The target is a FlgN family protein from Desulfurobacterium thermolithotrophum, and the binder is an antibody Fv. Every structure here is a model, and every gain, loss or neutral result is calculated rather than measured.

Target sequence: MDVIKVLENFKSLLIKEKSLLIKGVIDEETTNELSQLEKKKLDILSELSQLDVKALKQYSSLLREIEQLNKEIESLILNNLHFIESILKEIFPERETVYGSDGKNLGEVSIFNRKI

Starting design: VH: QVQLQESGPGLVKPSETLSLTCTVSGGSIILSFVSWGWIRQPPGKGLEWIGSIYSSRRANYNPSLKSRVTISVDTSKNQFSLKMNSMTAADTAVYYCARARLNLLGGDGISLGDHIDYWGQGTLVTVSS VL: QSALTQPPSVSGAPGQRVAISCTGSSANIGSGYGVHWYQQLPRTAPKLLIYGSSLRASGVPDRFSGSQSGTSASLVITGLQPEDEADYFCQSYDSSSRSLVFGTGTKVTVL

Structure prediction before any mutation:
Amino acid sequence: MDVIKVLENFKSLLIKEKSLLIKGVIDEETTNELSQLEKKKLDILSELSQLDVKALKQYSSLLREIEQLNKEIESLILNNLHFIESILKEIFPERETVYGSDGKNLGEVSIFNRKI
Amino acid sequence: QVQLQESGPGLVKPSETLSLTCTVSGGSIILSFVSWGWIRQPPGKGLEWIGSIYSSRRANYNPSLKSRVTISVDTSKNQFSLKMNSMTAADTAVYYCARARLNLLGGDGISLGDHIDYWGQGTLVTVSS
Amino acid sequence: QSALTQPPSVSGAPGQRVAISCTGSSANIGSGYGVHWYQQLPRTAPKLLIYGSSLRASGVPDRFSGSQSGTSASLVITGLQPEDEADYFCQSYDSSSRSLVFGTGTKVTVL
């Protein structure tokens, strides 16, 4: 696994997400871009949760940038709650499976292609 | 200010299913580094993590409980829920909903792992006939 | 098995220093996963005190400090105050069970 490429991709996704949220515009193009970014971000978060902590030690500067970007994105969402939250809720549809009792994340994959 | 509020029955019969809901106010349920979870504490005892779910509906569960636990999210209501099947007297506890945040760095460099930055007030669930 | 081990209790007089140990294994603290600390006052929900092993949560006084080394972590309270009397829990991630794991809890008594 190429850890540096995963982290650099994560950073660039967060930079793009931040720029879209700063615009604060609800249109089809922006909503579609945010939907695609969230999907890719969730895949990267899944990969990060499986990494050996020792593999990350040499990238502390890059991880610091990633955390700072995420804090900035969260601040944008919280400071513009009603506006940005409505965009994000269109990306994550309200219907979800209740069959996760077997410990597998069933049926979640289908929600990312839903029309915004 | 983010607030978490548990709701559901305080009394459950043995063998029945517990169903609890957590309502999130003052903040968004959809945040990238955040998961939503349940922790329980039997009276006078310690804390046990039950499970957590991301806004992506990906869930992780305590292996000892996994066969009978389901956590779900309803983004339209800003809520997440716990269902726990086959309740027994041993399941009597205070149940907390919680927000967990993925930590990448700490004060001394890398510090990977989730911490819980917001807790609900807790709701006592008693299992009795 | 998956719990982190803490002393059941520690005590000190006002103004003194107390330390609470949190001992894990190679699957959690020993792999470098962060250690987080929670304060639980009587009949209340826990609240975050220390995260990322040594960072204080918002509003937490600097007399609370945390550290991590090897398979263990420590919470230190200096200048002990009567309001510090509470239960304290450590928490980490355990890679073998893929779970959040809590410590057994420590009651701090102010004499």
């Amino acid at each position: 696994m190429d850890v540096i490429k995963v982290l650099e991709n994560f950073k660039s996704l967060l930079i793009k997400e931040k720029s879209l949220l700063i615009k604060g515009v609800i249109d089809e193009e922006t909503t579609n871009e945010l939907s695609q970014l969230e999907k890719k971000k969730l895949d990267i978060l899944s990969e990060l949760s499986q990494l050996d902590v020792k593999a990350l030690k040499q990238y502390s500067s890059l991880l610091r940038e990633i955390e700072q970007l995420n804090k900035e994105i969260e601040s944008l969402i919280l400071n513009n709650l009603h506006f940005i939250e409505s965009i994000l809720k269109e990306i994550f549809p309200e219907r979800e499976t209740v069959y996760g009792s077997d410990g597998k994340n069933l049926g979640e994959v289908s929600i990312f292609n839903r029309k915004i | 200010q983010v607030q978490l509020q548990e709701s559901g029955p305080g009394l459950v019969k043995p063998s029945e299913t517990l169903s609890l809901t957590c309502t999130v106010s003052g903040g968004s349920i959809i945040l990238s580094f955040v998961s939503w979870g349940w922790i329980r504490q039997p009276p006078g005892k310690g804390l046990e993590w039950i499970g957590s779910i991301y806004s992506s509906r990906r869930a992780n569960y305590n292996p000892s409980l996994k066969s009978r636990v389901t956590i779900s999210v309803d983004t339209s209501k800003n809520q997440f829920s716990l269902k726990m099947n086959s309740m027994t007297a041993a399941d009597t506890a205070v149940y907390y909903c919680a927000r967990a945040r993925l930590n990448l760095l700490g004060g001394d460099g890398i510090s990977l792992g989730d911490h819980i930055d917001y807790w609900g007030q807790g709701t006592l669930v008693t299992v009795s006939s | 098995q998956s719990a982190l081990t803490q002393p059941p209790s520690v005590s000190g007089a006002p103004g003194q220093r107390v330390a609470i140990s949190c001992t894990g294994s190679s699957a959690n603290i020993g792999s470098g996963y962060g250690v987080h600390w929670y304060q639980q006052l009587p009949r209340t929900a826990p609240k975050l005190l220390i995260y990322g092993s040594s960072l204080r949560a918002s509003g937490v006084p600097d007399r609370f400090s945390g550290s991590q080394s090897g398979t263990s972590a420590s919470l230190v309270i200096t200048g002990l105050q009567p309001e510090d009397e509470a239960d304290y829990f450590c928490q980490s991630y355990d890679s073998s069970s893929r779970s959040l794991v809590f410590g057994t809890g420590t009651k701090v008594t102010v004499l």

Numbering is sequential along each chain. Binder residues are marked HC (heavy chain) or LC (light chain), and unmarked residues are the target's.

The starting design rests on a largely helical surface. In CDR-H1, HC S32 hydrogen-bonds to K41, and HC F33 lies against F10, L45 and N70. In CDR-H3, HC R101 forms a salt bridge with E74, while HC L104, L105, I110 and L112 cover a stretch from V53 to E67. LC Y33 also meets V53. Each trial modifies the current lead, initially this design, and is compared with it.

Problem 1. HC S28 grazes I77, HC I110 lies against V53, L56, K57 and S60, and HC S111 has no steady partner. What does HC S28P/I110V/S111T do?

Solution. It is predicted to improve binding and becomes the current lead. The binder repositions, with the proline against I77 and L81 and the valine trading V53 for L63, while the threonine stays free. Added nonpolar contact may explain the gain, though no change is tested alone.

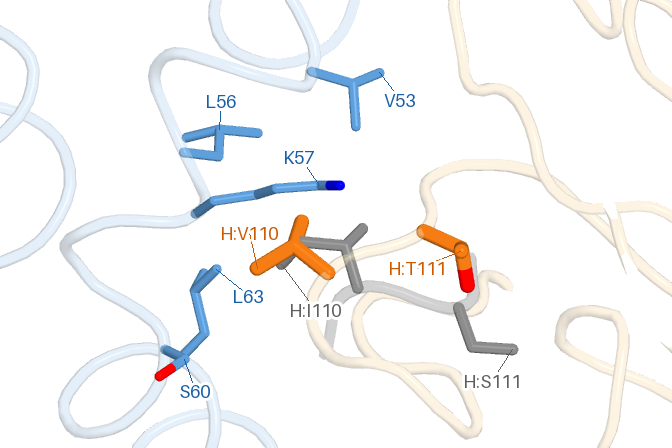
HC I110V/S111T near V53, L56, K57, S60 and L63, with old side chains gray, new ones orange and target residues blue. Each close-up shows one of several predicted models, with close polar atoms joined by dashes; the discussion ignores those that don't recur across predictions.

Problem 2. HC F33 touches F10 and N70, HC R101 pairs with E74, and HC V110 contacts L56, K57, S60 and L63. How does HC F33M/R101K/V110F fare?

Solution. The calculation strongly disfavors it and yields no reliable placement. Losing one aromatic ring, shortening the salt-bridging side chain or crowding the valine's site could each be responsible.

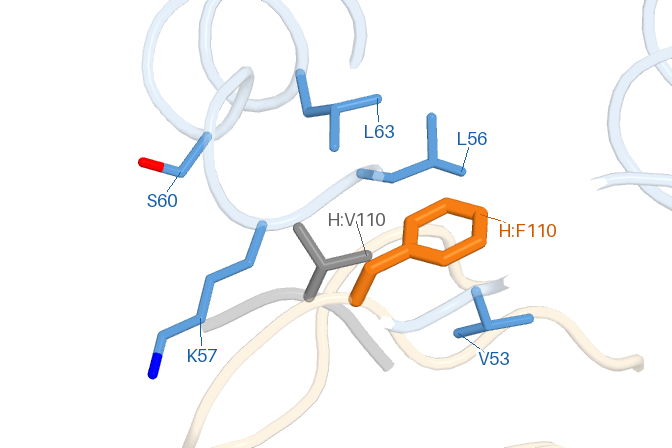
HC V110F beside L56, K57, S60 and L63.

Problem 3. HC N103 brushes E67, HC L104 touches L63 and E67, and HC G106 has no steady contact. What follows from HC N103S/L104F/G106S?

Solution. The set is predicted to be tolerated, without benefit, and is not kept. HC S103 hydrogen-bonds to E67, HC F104 additionally reaches L48, and HC S106 skims R64. HC L105 loses its backbone hydrogen bond to E67, perhaps offsetting these gains.

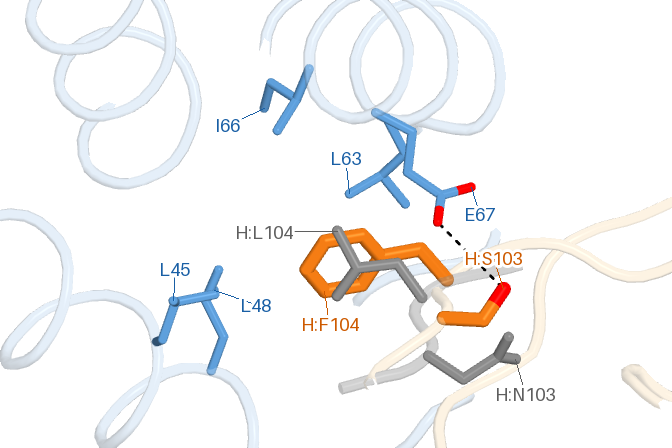
HC N103S/L104F with L45, L48, L63, I66 and E67.

Problem 4. HC S32 hydrogen-bonds to E38 and K41, and HC L105 lies along L63, R64 and E67. What is expected of HC S32R/L105D?

Solution. It is predicted to be severely damaging, and the binding geometry becomes uncertain. Arginine may be too large for the serine's place beside K41, while aspartate replaces a nonpolar surface with negative charge near E67.

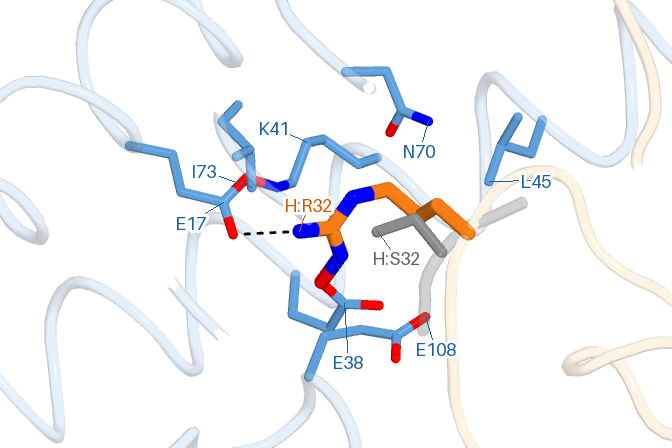
HC S32R among E38, K41, L45 and N70.

Problem 5. With HC S32 bonded to E38 and K41, and HC N103 just reaching E67, how does HC S32H/N103D compare?

Solution. It is predicted to impair binding, and no dependable arrangement emerges. The histidine ring may fit poorly, or E67 may repel the aspartate.

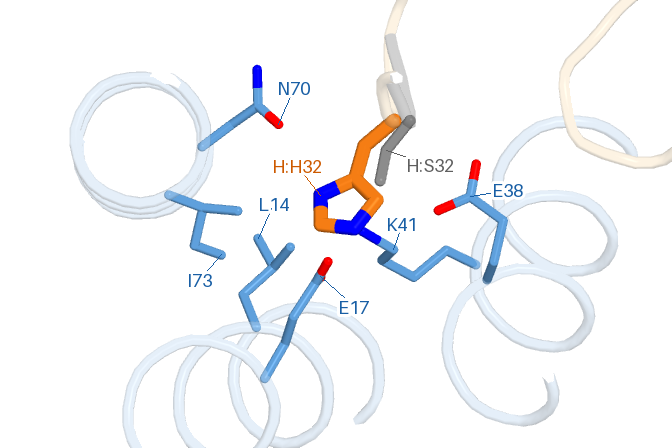
HC S32H, overlaid on the current lead's pose, near E38, K41 and N70.

Problem 6. HC L31 rests against E74 and HC L102 against L45. What happens with HC L31K/L102V?

Solution. Predicted binding is much impaired, with no trustworthy model of the complex. Lysine might seem to suit E74, but any attraction could be outweighed by lost leucine packing at either site.

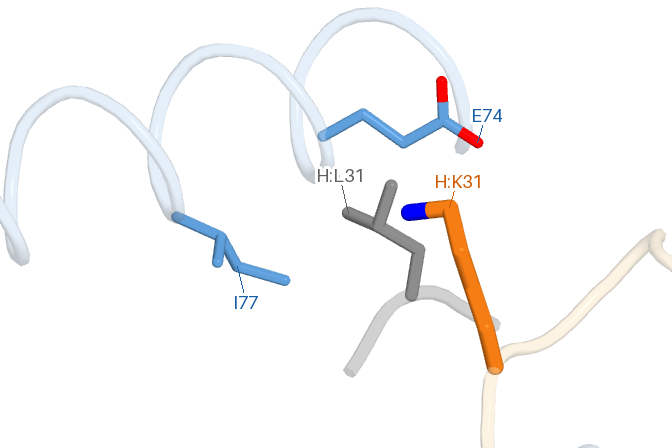
HC L31K beside E74 and I77.

Problem 7. HC G27 and HC S55 lightly touch L78 and E38, respectively, and HC L102 contacts L45. What is the effect of HC G27R/S55Y/L102D?

Solution. The calculation heavily disfavors the combination and cannot place it with confidence. A charge against nonpolar L45 is plausibly costly, and the two enlarged side chains may lack room.

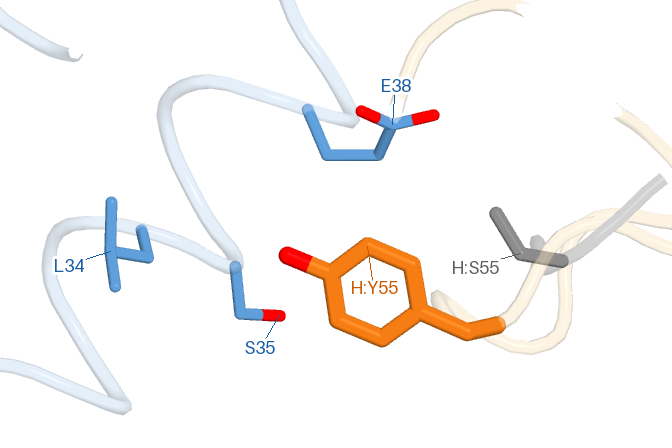
HC S55Y near L34, S35 and E38.

Problem 8. HC S32 bonds to E38 and K41, HC L105 meets L63, R64 and E67, and LC S31 grazes V53. How does HC S32H/L105D with LC S31W perform?

Solution. A large loss of binding is predicted, and the orientation is unresolved. Both HC changes appeared in earlier disfavored sets, but their effects cannot be separated from that of the bulky tryptophan.

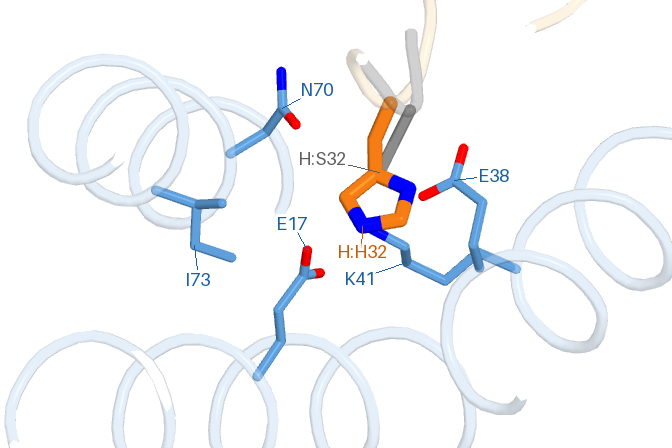
HC S32H, superimposed on the current lead's pose, with E38, K41 and N70.

Problem 9. LC S31 skims V53, and LC Y93 in CDR-L3 has no steady partner. What does LC S31A/Y93R do?

Solution. The pair is predicted to be highly advantageous and is carried forward. The alanine still skims V53, while the arginine lies against S49 and hydrogen-bonds to its backbone. LC R98 also bonds to S49 and HC I30 gains contact with E38, although HC L105 stops leaning on E67. New light-chain anchoring at S49 is a likely explanation.

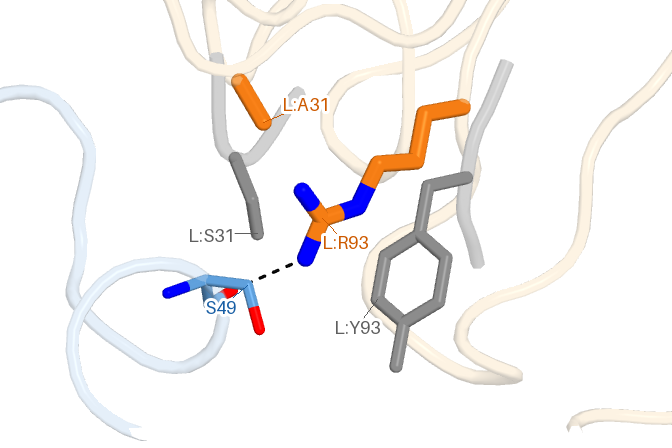
LC S31A/Y93R with the target's S49.

Problem 10. HC P28 covers I77 and L81, HC F33 touches F10, L45 and N70, and HC L105 contacts L63 and R64. How is HC P28K/F33L/L105M judged?

Solution. It is strongly disfavored by the calculation. The binder moves, the lysine lacks the I77 contact, the leucine misses F10, and LC R98 releases S49. The methionine adds S60 and E67, and the light chain gains other hydrogen bonds, but these apparently cannot compensate.

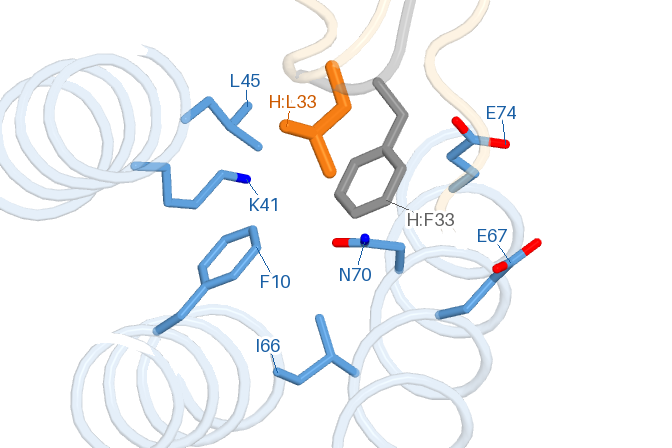
HC F33L among F10, L45, N70 and E74.

Problem 11. HC Y54 and HC R57 in CDR-H2 make no steady contacts, while HC L104 touches L63 and E67. What comes of HC Y54S/R57G/L104F?

Solution. The calculation favors this set, making it the current lead. The phenylalanine keeps the backbone hydrogen bond to E67 and adds L45, L48 and L56, suggesting that it fills a hydrophobic patch. HC S54 brushes L42 and HC G57 stays free, while HC S32 nestles against K41 and L42 but loses its E38 bond. HC L104F was part of a neutral set in trial 3, so context probably matters.

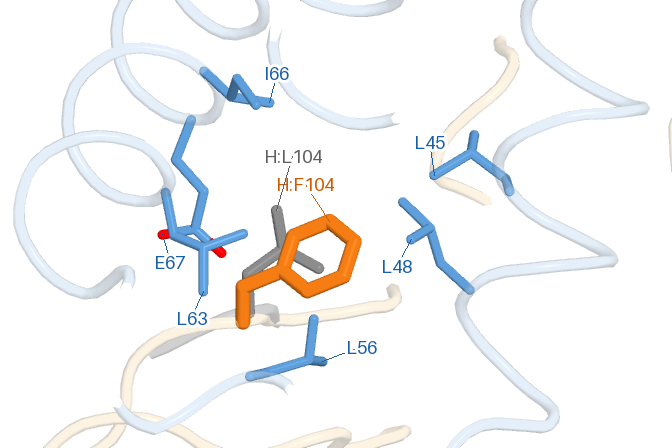
HC L104F with L45, L48, L56, L63 and E67.

Problem 12. HC S56 only grazes L42, and HC G106 has no steady partner. What about HC S56N/G106S?

Solution. Binding is predicted to be impaired. The asparagine meets L42 more fully, HC S106 remains free, and HC S32 gains a backbone hydrogen bond to E38. These contacts do not explain the decline.

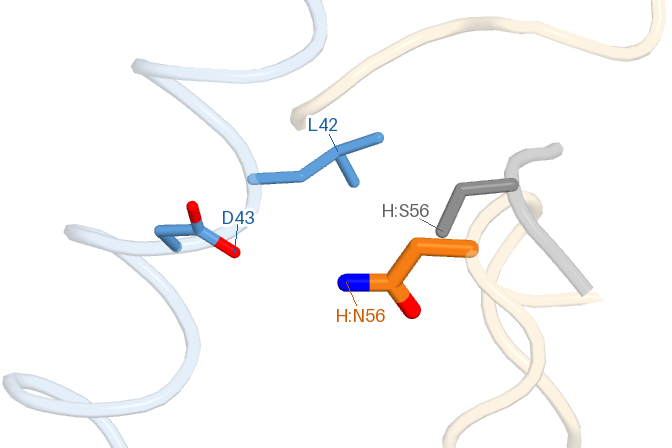
HC S56N beside L42 and D43.

Problem 13. HC S32 sits against K41 and L42, HC F104 spans L45, L48, L56, L63 and E67, and LC G32 brushes V53. How does HC S32H/F104G with LC G32H fare?

Solution. The trial is predicted to be very damaging and gives no credible docking. Glycine would leave the hydrophobic patch empty, and either histidine could add crowding.

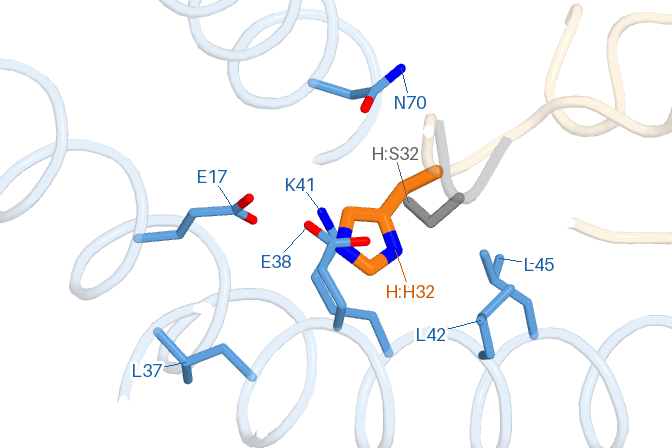
HC S32H, laid onto the current lead's pose, near E38, K41, L42 and L45.

Problem 14. HC F33 contacts F10, L45 and N70, HC S54 skims L42, and HC R58 forms a salt bridge with D43. What does HC F33V/S54A/R58Y do?

Solution. It is predicted to impair binding greatly. In an altered pose, the valine misses F10 and only grazes L45, N70 and E74, and the other two new residues lack steady contacts. The lost ring and salt bridge probably outweigh new bonds from HC S32 to E38 and HC R101 to E67.

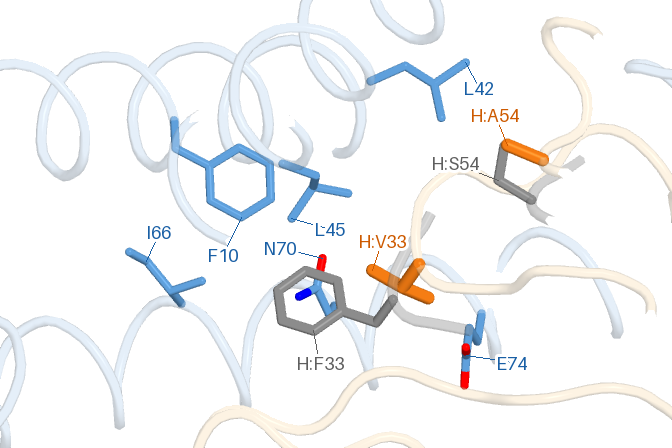
HC F33V/S54A with F10, L42, L45 and N70.

Problem 15. HC S54 brushes L42, HC F104 covers the patch around L48, and HC V110 touches L56, K57, S60 and L63. What results from HC S54Y/F104L/V110I, which restores three starting residues?

Solution. The calculation disfavors it by a wide margin. The binder resettles, with the tyrosine still brushing L42 and the isoleucine adding V53. The leucine no longer reaches L45, L48 or L56, which supports a role for the phenylalanine without isolating it.

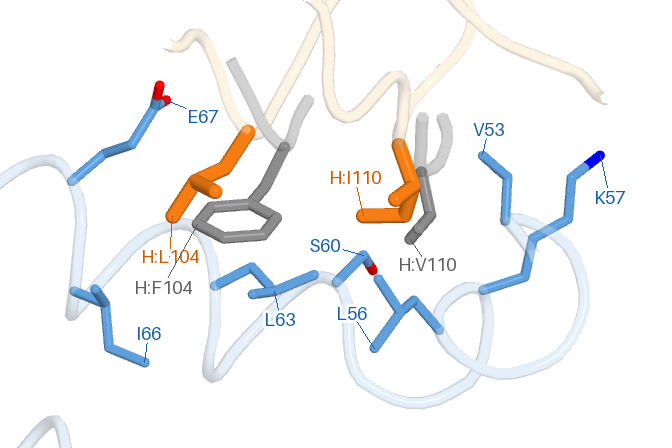
HC F104L/V110I near V53, L56, L63 and E67.

Problem 16. HC R58 pairs with D43, and HC L112 lies against S49, V53 and L56. How does HC R58Y/L112Y compare?

Solution. It is predicted to be damaging and is set aside. HC Y58 touches L42 and offers D43 a hydrogen bond in place of the salt bridge, while HC Y112 misses L56. LC R93 also loses its bond to S49. These losses seem to exceed the gains at HC S32 and L105.

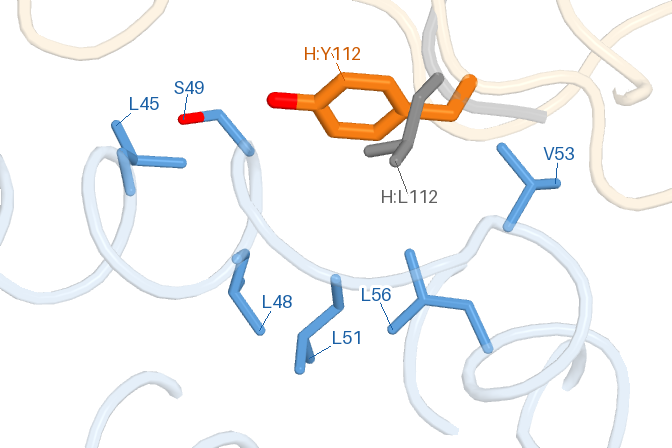
HC L112Y with S49, V53 and L56.

The best design comes from trial 11 and combines HC S28P/Y54S/R57G/L104F/I110V/S111T with LC S31A/Y93R. It is predicted to bind far better than the start, with a confidently modelled interface.

Final design: VH: QVQLQESGPGLVKPSETLSLTCTVSGGPIILSFVSWGWIRQPPGKGLEWIGSISSSGRANYNPSLKSRVTISVDTSKNQFSLKMNSMTAADTAVYYCARARLNFLGGDGVTLGDHIDYWGQGTLVTVSS VL: QSALTQPPSVSGAPGQRVAISCTGSSANIGAGYGVHWYQQLPRTAPKLLIYGSSLRASGVPDRFSGSQSGTSASLVITGLQPEDEADYFCQSRDSSSRSLVFGTGTKVTVL

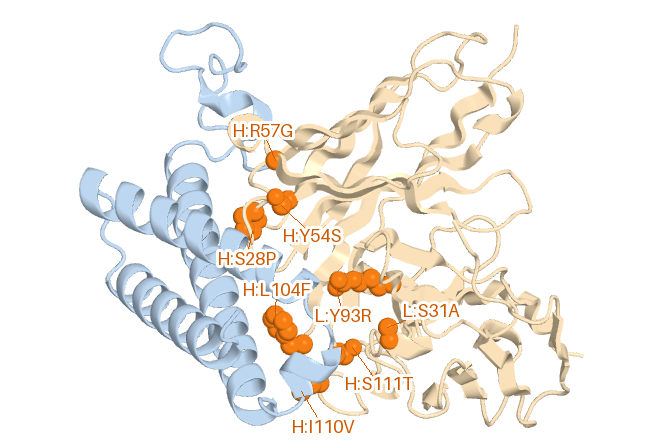
The final complex, with the target pale blue, the binder pale orange and side chains that differ from the start as orange spheres.

Although changes were always tested in groups, the predictions favor a hydrophobic center. HC F104 covers L45, L48, L56 and L63, supported by aliphatic HC L105, V110 and L112, while aromatic HC F33 reaches F10 and HC P28 meets I77 and L81. Around this they favor small, polar HC S32 at K41, and arginines at HC 58 for D43, HC 101 for E74 and LC 93 for the S49 backbone. They argue against bulky residues at HC 32, smaller ones at HC 33 or 104, aspartate at HC 102, 103 or 105, and giving up the salt bridges.